The target is a stress-response A/B barrel domain-containing protein from Verrucomicrobiae, or possibly one domain of it. The site combines a helical face with the exposed edge of a β-sheet, and the binder is a nanobody. All structures and outcomes here were computed by a predictive model, and none was measured.

Target sequence: MIHYIAFYTLKDGVTSENIEEMIRMSRSRLLKINEAHNVRSGRTIQEKSEFPFFVSADFESMDKLAIFREDPQNLKFEREVIQPHTKDCKEYLFETEPGKDIKYS

Starting nanobody: EVQLQASGGGLVQAGGSLRLSCAASGSDIYVLSMAWYRQSPGKERELVAKSFGGGTRYADSVKGRFTISNDAAKNTVDLQMNSLKPEDTAVYYCNAAVVPLRGGLFVLEDVWGQGTQVTVSS

The two are predicted to dock like this:
Amino acid sequence: MIHYIAFYTLKDGVTSENIEEMIRMSRSRLLKINEAHNVRSGRTIQEKSEFPFFVSADFESMDKLAIFREDPQNLKFEREVIQPHTKDCKEYLFETEPGKDIKYS
Amino acid sequence: EVQLQASGGGLVQAGGSLRLSCAASGSDIYVLSMAWYRQSPGKERELVAKSFGGGTRYADSVKGRFTISNDAAKNTVDLQMNSLKPEDTAVYYCNAAVVPLRGGLFVLEDVWGQGTQVTVSS
Repeated sequence: MIHYIAFYTLKDGVTSENIEEMIRMSRSRLLKINEAHNVRSGRTIQEKSEFPFFVSADFESMDKLAIFREDPQNLKFEREVIQPHTKDCKEYLFETEPGKDIKYS
Repeated sequence: EVQLQASGGGLVQAGGSLRLSCAASGSDIYVLSMAWYRQSPGKERELVAKSFGGGTRYADSVKGRFTISNDAAKNTVDLQMNSLKPEDTAVYYCNAAVVPLRGGLFVLEDVWGQGTQVTVSS
């Protein structure tokens, strides 16, 4: 399984309400994408953060990640949420073993 | 370091054809997508065609006339440009989204090639 994390810096003037909407929009758009598993987004709990907003998801392969990046719902998310509110993004990929991230109590 | 090498540009008469080719060089990389963009003077760079994960995407203005194809084993992408129009005149740029596989943390990067001029005369 491939773990994808995108960290975003925000434009000047982005409010707490804007970030809450960004989180809601990430759910409404990205959860519709079949290739993406365990979609999450969130905001920093720190007063100051280099990356106040993130999106993460899991993919079965690099090809599935490539399909996700071009999905119409992701493109809408980029246009409606990312472009208006963010100024930079850093994207990181991790290879995970399925059993290491899944534990029975 | 990942580098993109583009070729195949030139001068052609309207209605003619050209084939652009682009190769990504570098060791220990994974190529997520390869694309062609173009830029006319005074305009913003625009997507022409993209190949990714078994799929393709085309700008409306080239759909049906241009065909993108890739060879994943060679990390190459070609753009077959048919029925060329004067409006297709631009500098064409190859782009790739790549993941260098060095270490345990992989960083997704966009890499750009040098532009190649395509000129379509009437």

Numbering runs straight along each chain, with no antibody scheme. In the starting model, the binder's CDR1 (Y30, L32) sat on target M62, D63, L65 and A66. From CDR2, F52 covered target A66, I67 and E70, while K50 and R57 both formed salt bridges to E70. CDR3 (V99 and residues 105 to 108) lay along the target strand from E91 to F94. Every swap below is in the nanobody, and each mutant was built on the running best, initially this starting design.

The L32F/K50R/F106L mutant was predicted to perform worse than the running best. L32 had rested on target M62, L65 and A66, K50 had paired with target E70, and F106 had lain against target L93. The mutant had no reliable pose, so I can't say which swap hurt.

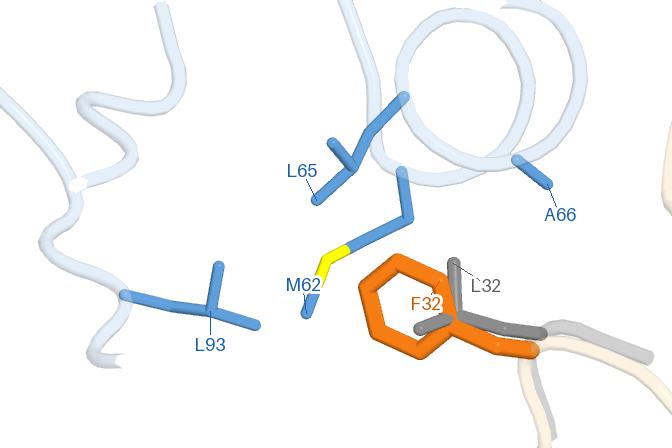
L32F by target M62, L65, A66 and L93, with the old side chain gray, the new one orange and target residues blue. Dashes in these pictures mark polar contacts in a single prediction; the text goes by what most predictions agree on, which may be fewer bonds.

Versus the running best, L32G/F52Y/F106I was probably the weaker binder, going by the model. Again the placement was uncertain. Glycine removed the side chain covering the target helix at 32, tyrosine added a hydroxyl to the ring at 52, and isoleucine replaced the ring on target L93. Any of these could have loosened the fit.

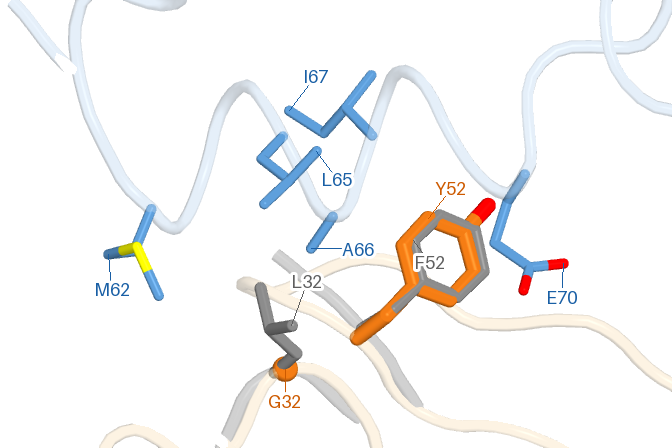
F52Y and L32G, laid onto the earlier pose, by target M62, L65, A66, I67 and E70.

After Y30Q/R57K/L108N, predicted affinity was level with the running best, which stayed in place. Q30 still touched target M62 but lost the hydrogen bond to D63. K57 kept the salt bridge to target E70 and bonded to its backbone, suggesting that either positive side chain can serve. N108 traded packing and a backbone bond with target E91 for a hydrogen bond to R69.

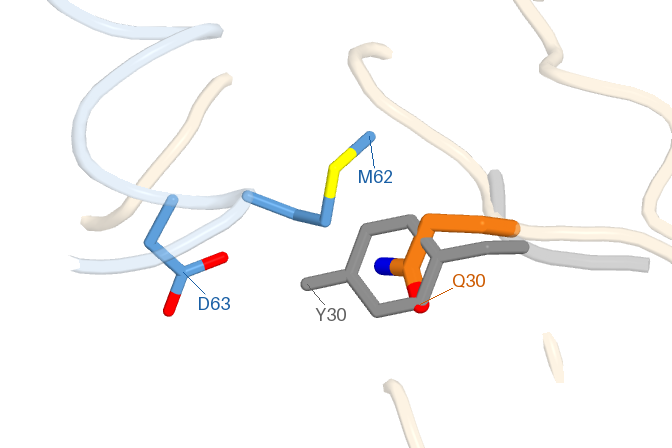
Y30Q next to target M62 and D63.

L32F/F106Y/L108I left modelled binding essentially as it was, and was not kept. F32 extended the leucine's contacts to target R69, Y106 preserved the backbone bond to target L93, and I108 reached L93 too. The extra contacts brought no net benefit, but phenylalanine could evidently fit at 32, so it was unlikely to explain the first mutant's loss alone.

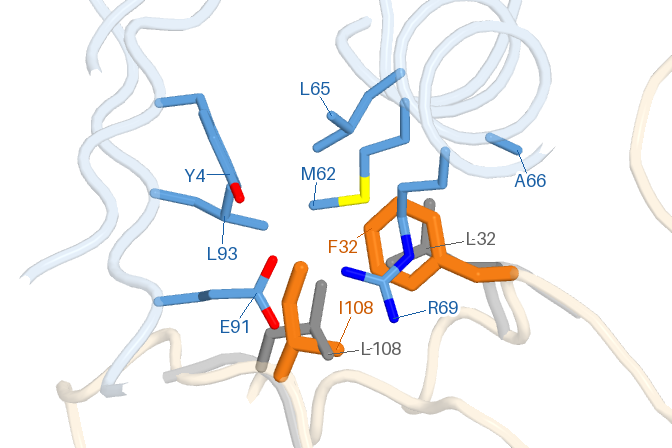
L32F and L108I among target Y4, M62, L65, A66, R69, E91 and L93.

L32Y/K50N/V99W was a large predicted loss for binding, with no dependable pose. Binder L32 and V99 had both touched target M62, so enlarging them together may have crowded that spot. Asparagine at 50 also removed a positive partner for target E70.

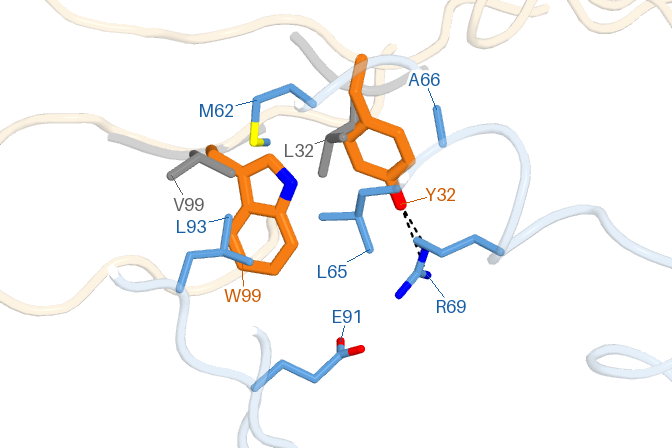
L32Y and V99W near target M62, L65, A66, R69, E91 and L93.

G55R/F106Y/D110N seemed favorable to binding in the prediction, and became the running best. Where glycine had made no lasting contact, R55 lay against target I67 and formed a salt bridge to target E35. Y106 held target L93 as phenylalanine had, and position 110 stayed off the target. The new reach from CDR2 is a plausible explanation, though no swap was tested alone.

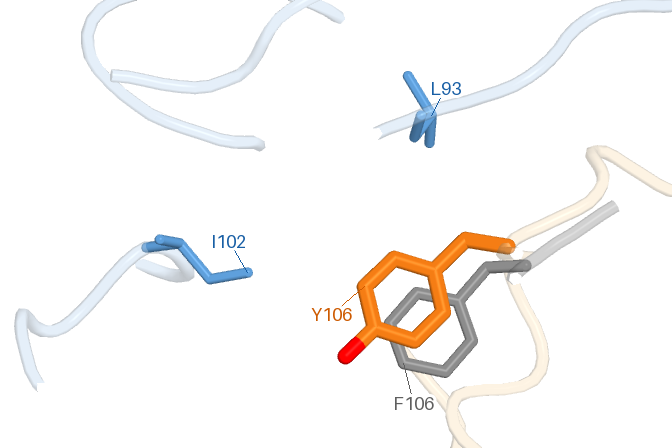
F106Y beside target L93 and I102.

Against the target, Y30E/K50H/R57H was predicted to perform far worse than the running best. No trustworthy complex emerged. Y30 had been hydrogen bonded to target D63, so glutamate would put like charges together. Histidine is shorter than lysine or arginine and mostly neutral, making it a poor substitute in both salt bridges to target E70.

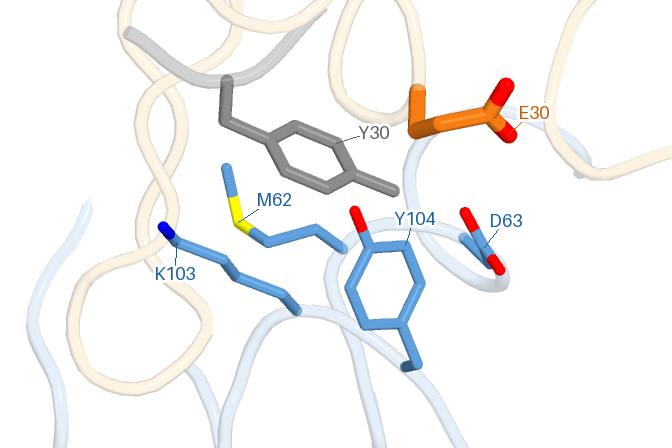
Y30E, laid onto the earlier pose, by target M62, D63, K103 and Y104.

The model rated L32W/F52I/R57F as probably a much weaker binder than the running best, and could not place it with confidence. Tryptophan added considerable bulk against the target helix, isoleucine removed the flat ring over target I67 and E70, and phenylalanine could not replace R57's salt bridge. Simply adding hydrophobic groups apparently did not suit this face.

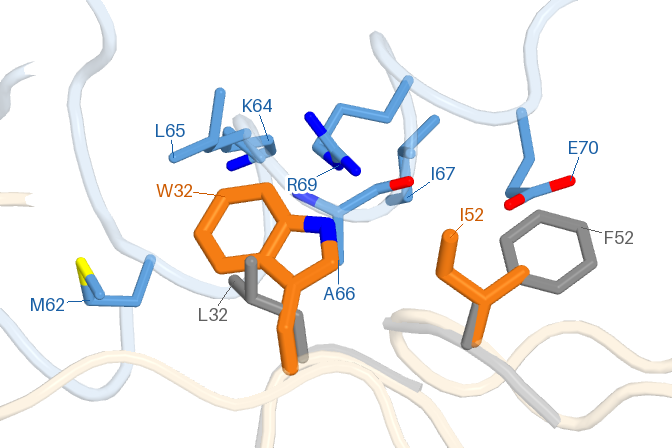
L32W and F52I, laid onto the earlier pose, by target M62, K64, L65, A66, I67, R69 and E70.

After F52V/V99L/Y106F, expected affinity fell far below the running best, and the pose was unresolved. Y106F only restored the starting residue, so I would suspect the other swaps first. Valine would cover less of target I67 and E70, and leucine might not fit where V99 had nestled against target M62 and L93.

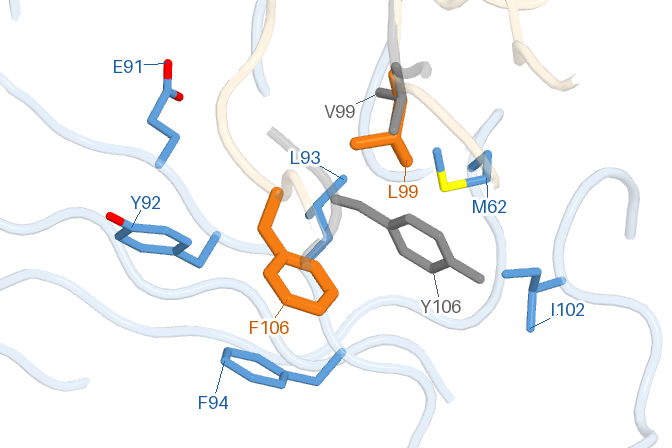
Y106F and V99L, laid onto the earlier pose, by target M62, E91, Y92, L93, F94 and I102.

F52P/R57M/Y106R sharply weakened predicted binding. There was no credible pose to inspect, but proline removed the ring at 52 and could distort CDR2, while methionine took a charge away from beside target E70. Arginine replaced an aromatic ring next to the hydrophobic target L93.

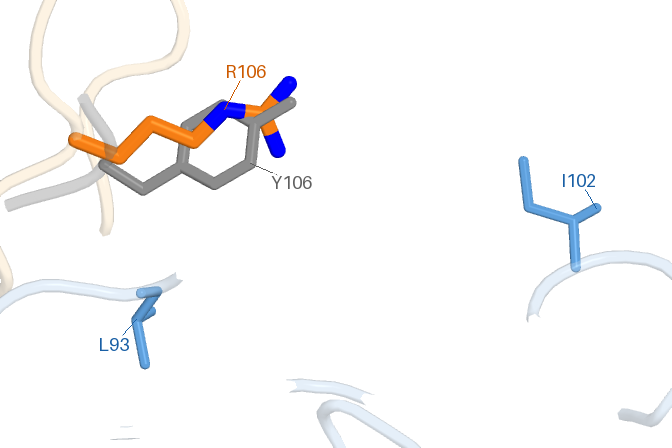
Y106R beside target L93 and I102.

Y30E/V31E/G54R was a heavy loss for modelled binding, also without a settled pose. Neither V31 nor G54 had steadily touched the target, whereas Y30 had contacted target M62, D63, K103 and Y104. Losing that ring and placing acids near D63 is a reasonable guess at the cause, although replacing the glycine could also have strained CDR2.

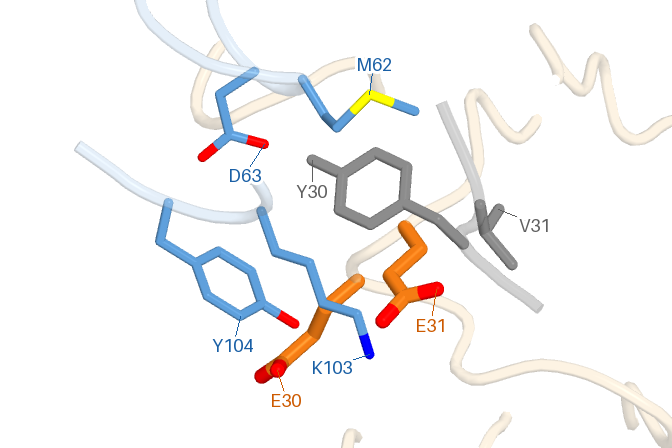
Y30E and V31E, laid onto the earlier pose, by target M62, D63, K103 and Y104.

Placed in the running best, V31I/V107I/E109Q appeared to favor predicted binding and was carried forward. V107 had touched target Y92, but I107 sat against E91 and L93 and made a backbone bond to E91. Q109 gained a hydrogen bond to that same target glutamate, which the original E109 might have repelled. Position 31 still made no steady contact. CDR3 seemed to have shifted along the strand, since Y106 now lay on target K90 and Y92.

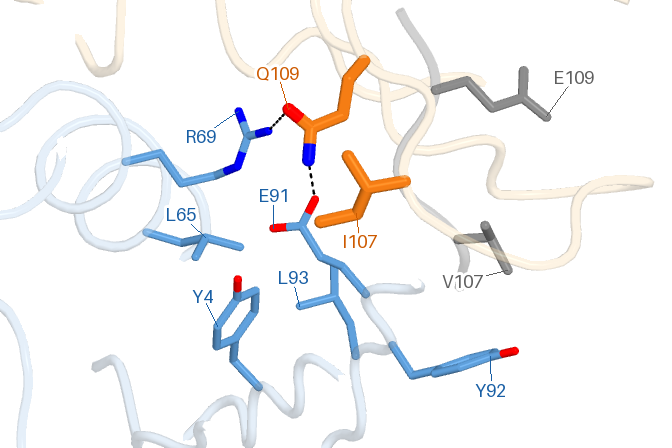
V107I and E109Q near target Y4, L65, R69, E91, Y92 and L93.

L32I/R55Y/Y106P performed on par with the running best in the model and was set aside. I32 touched target M62 and A66 in place of L65, A66 and R69. Y55 kept target I67 but lost the E35 salt bridge. P106 packed against target L93 and F94 and made a backbone bond to L93. Neither that salt bridge nor an aromatic ring at 106 therefore looked essential.

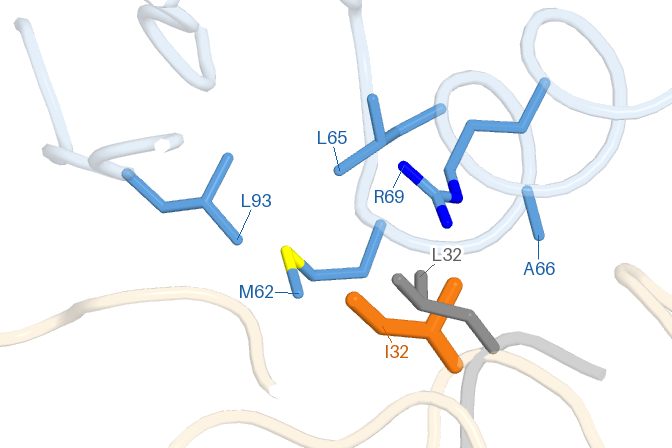
L32I among target M62, L65, A66, R69 and L93.

Versus the running best, Y30D/L32V/K50R was likely a far weaker binder by prediction. D30 still touched target M62 but lost the hydrogen bonds to D63, and the smaller V32 kept only target A66. R50 preserved the salt bridge to target E70, so the visible damage was in CDR1, where an acid again sat near D63.

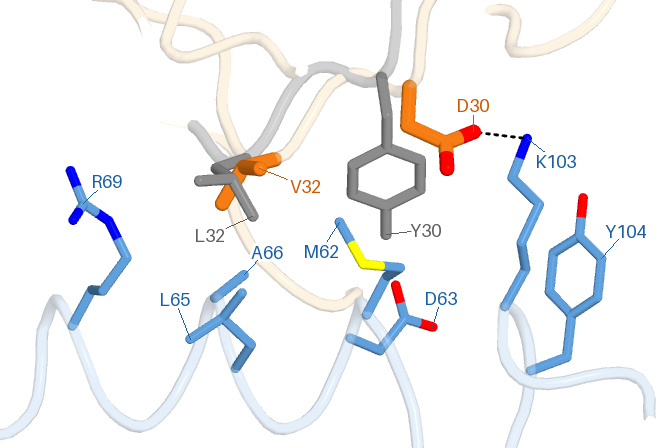
L32V and Y30D by target M62, D63, L65, A66, R69, K103 and Y104.

After L32W/Y106D/I107E, computed affinity dropped steeply relative to the running best. W32 lost target A66, and E107 gave up all of isoleucine's hold on target E91 and L93. Binder V99 also came away from the target. D106 did form a salt bridge to target K90, but that apparently could not make up for the lost packing and backbone pairing.

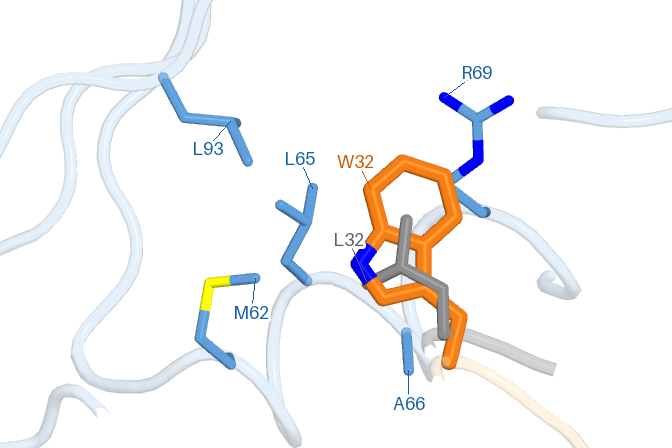
L32W among target M62, L65, A66, R69 and L93.

G53A/L101R/L108I strengthened predicted binding and took over as the running best. G53 had only grazed the target helix, while alanine's methyl settled against D63 and I67. L108 had by now drifted off the target, but I108 packed against R69, E91 and L93 and made a backbone bond to E91. Position 101 had no steady contact either way, and R55 lost its bridge to target E35. L108I had already appeared in a neutral mutant, so the gain may have depended on its companions or on the changed background.

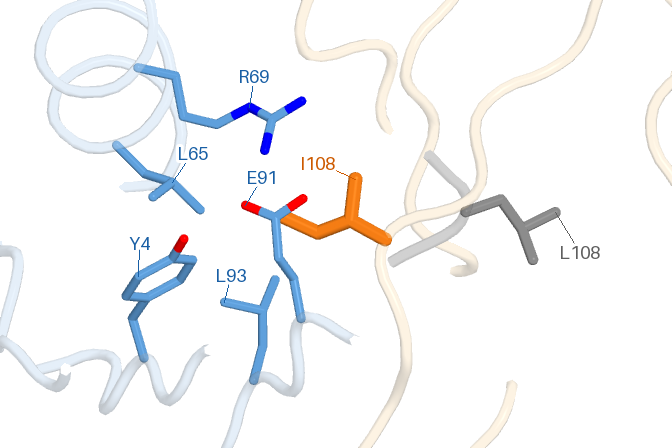
L108I, with the old binder laid onto the new pose, by target Y4, L65, R69, E91 and L93.

K50F/R57G/I107S was a major predicted loss for binding. Neither F50 nor G57 held onto the target, leaving its E70 without either salt bridge. S107 still touched target Y92, as isoleucine did in the running best, so the lost charge pairing is the likelier explanation.

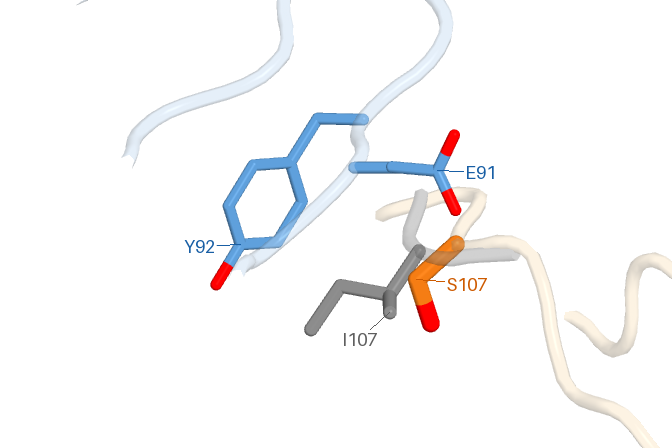
I107S next to target E91 and Y92.

The best design overall carried V31I/G53A/G55R/L101R/F106Y/V107I/L108I/E109Q/D110N. It was predicted to bind far better than the start, with a confidently modelled interface.

Final nanobody: EVQLQASGGGLVQAGGSLRLSCAASGSDIYILSMAWYRQSPGKERELVAKSFAGRTRYADSVKGRFTISNDAAKNTVDLQMNSLKPEDTAVYYCNAAVVPRRGGLYIIQNVWGQGTQVTVSS

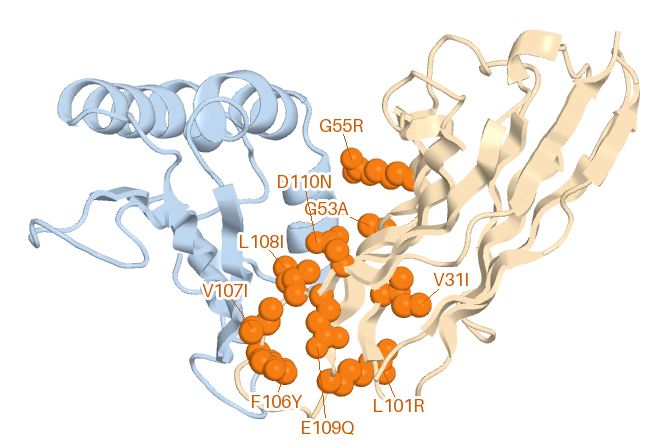
The final complex, with the target pale blue, the binder pale orange and side chains that differ from the start as orange spheres.

Since swaps always came in groups, preferences at single positions remain inferences. On the helical face, the predictions favor positive side chains at binder 50 and 57 to meet target E70, with phenylalanine at 52 over target I67 and E70. Lysine was tolerated at 57, but every mutant that changed K50 or F52 fared worse. Binder 30 suited tyrosine, or neutral glutamine, beside target M62 and D63. Binder 32 suited leucine on target L65, A66 and R69, with isoleucine and phenylalanine tolerated in some combinations. Alanine at 53 and a large side chain at 55 added cover over target I67.

Along the strand, the predictions favor backbone pairing with target L93 and E91, made by binder 106 and 108 in the final model. Around it they favor hydrophobic packing, with V99 on target M62 and L93, L105 on F94, I107 on Y92, and I108 on R69, E91 and L93. They argue against acids at binder 30, charges at 106 or 107, enlarging V99, very small or very large side chains at 32, and above all leaving target E70 without its positive partners.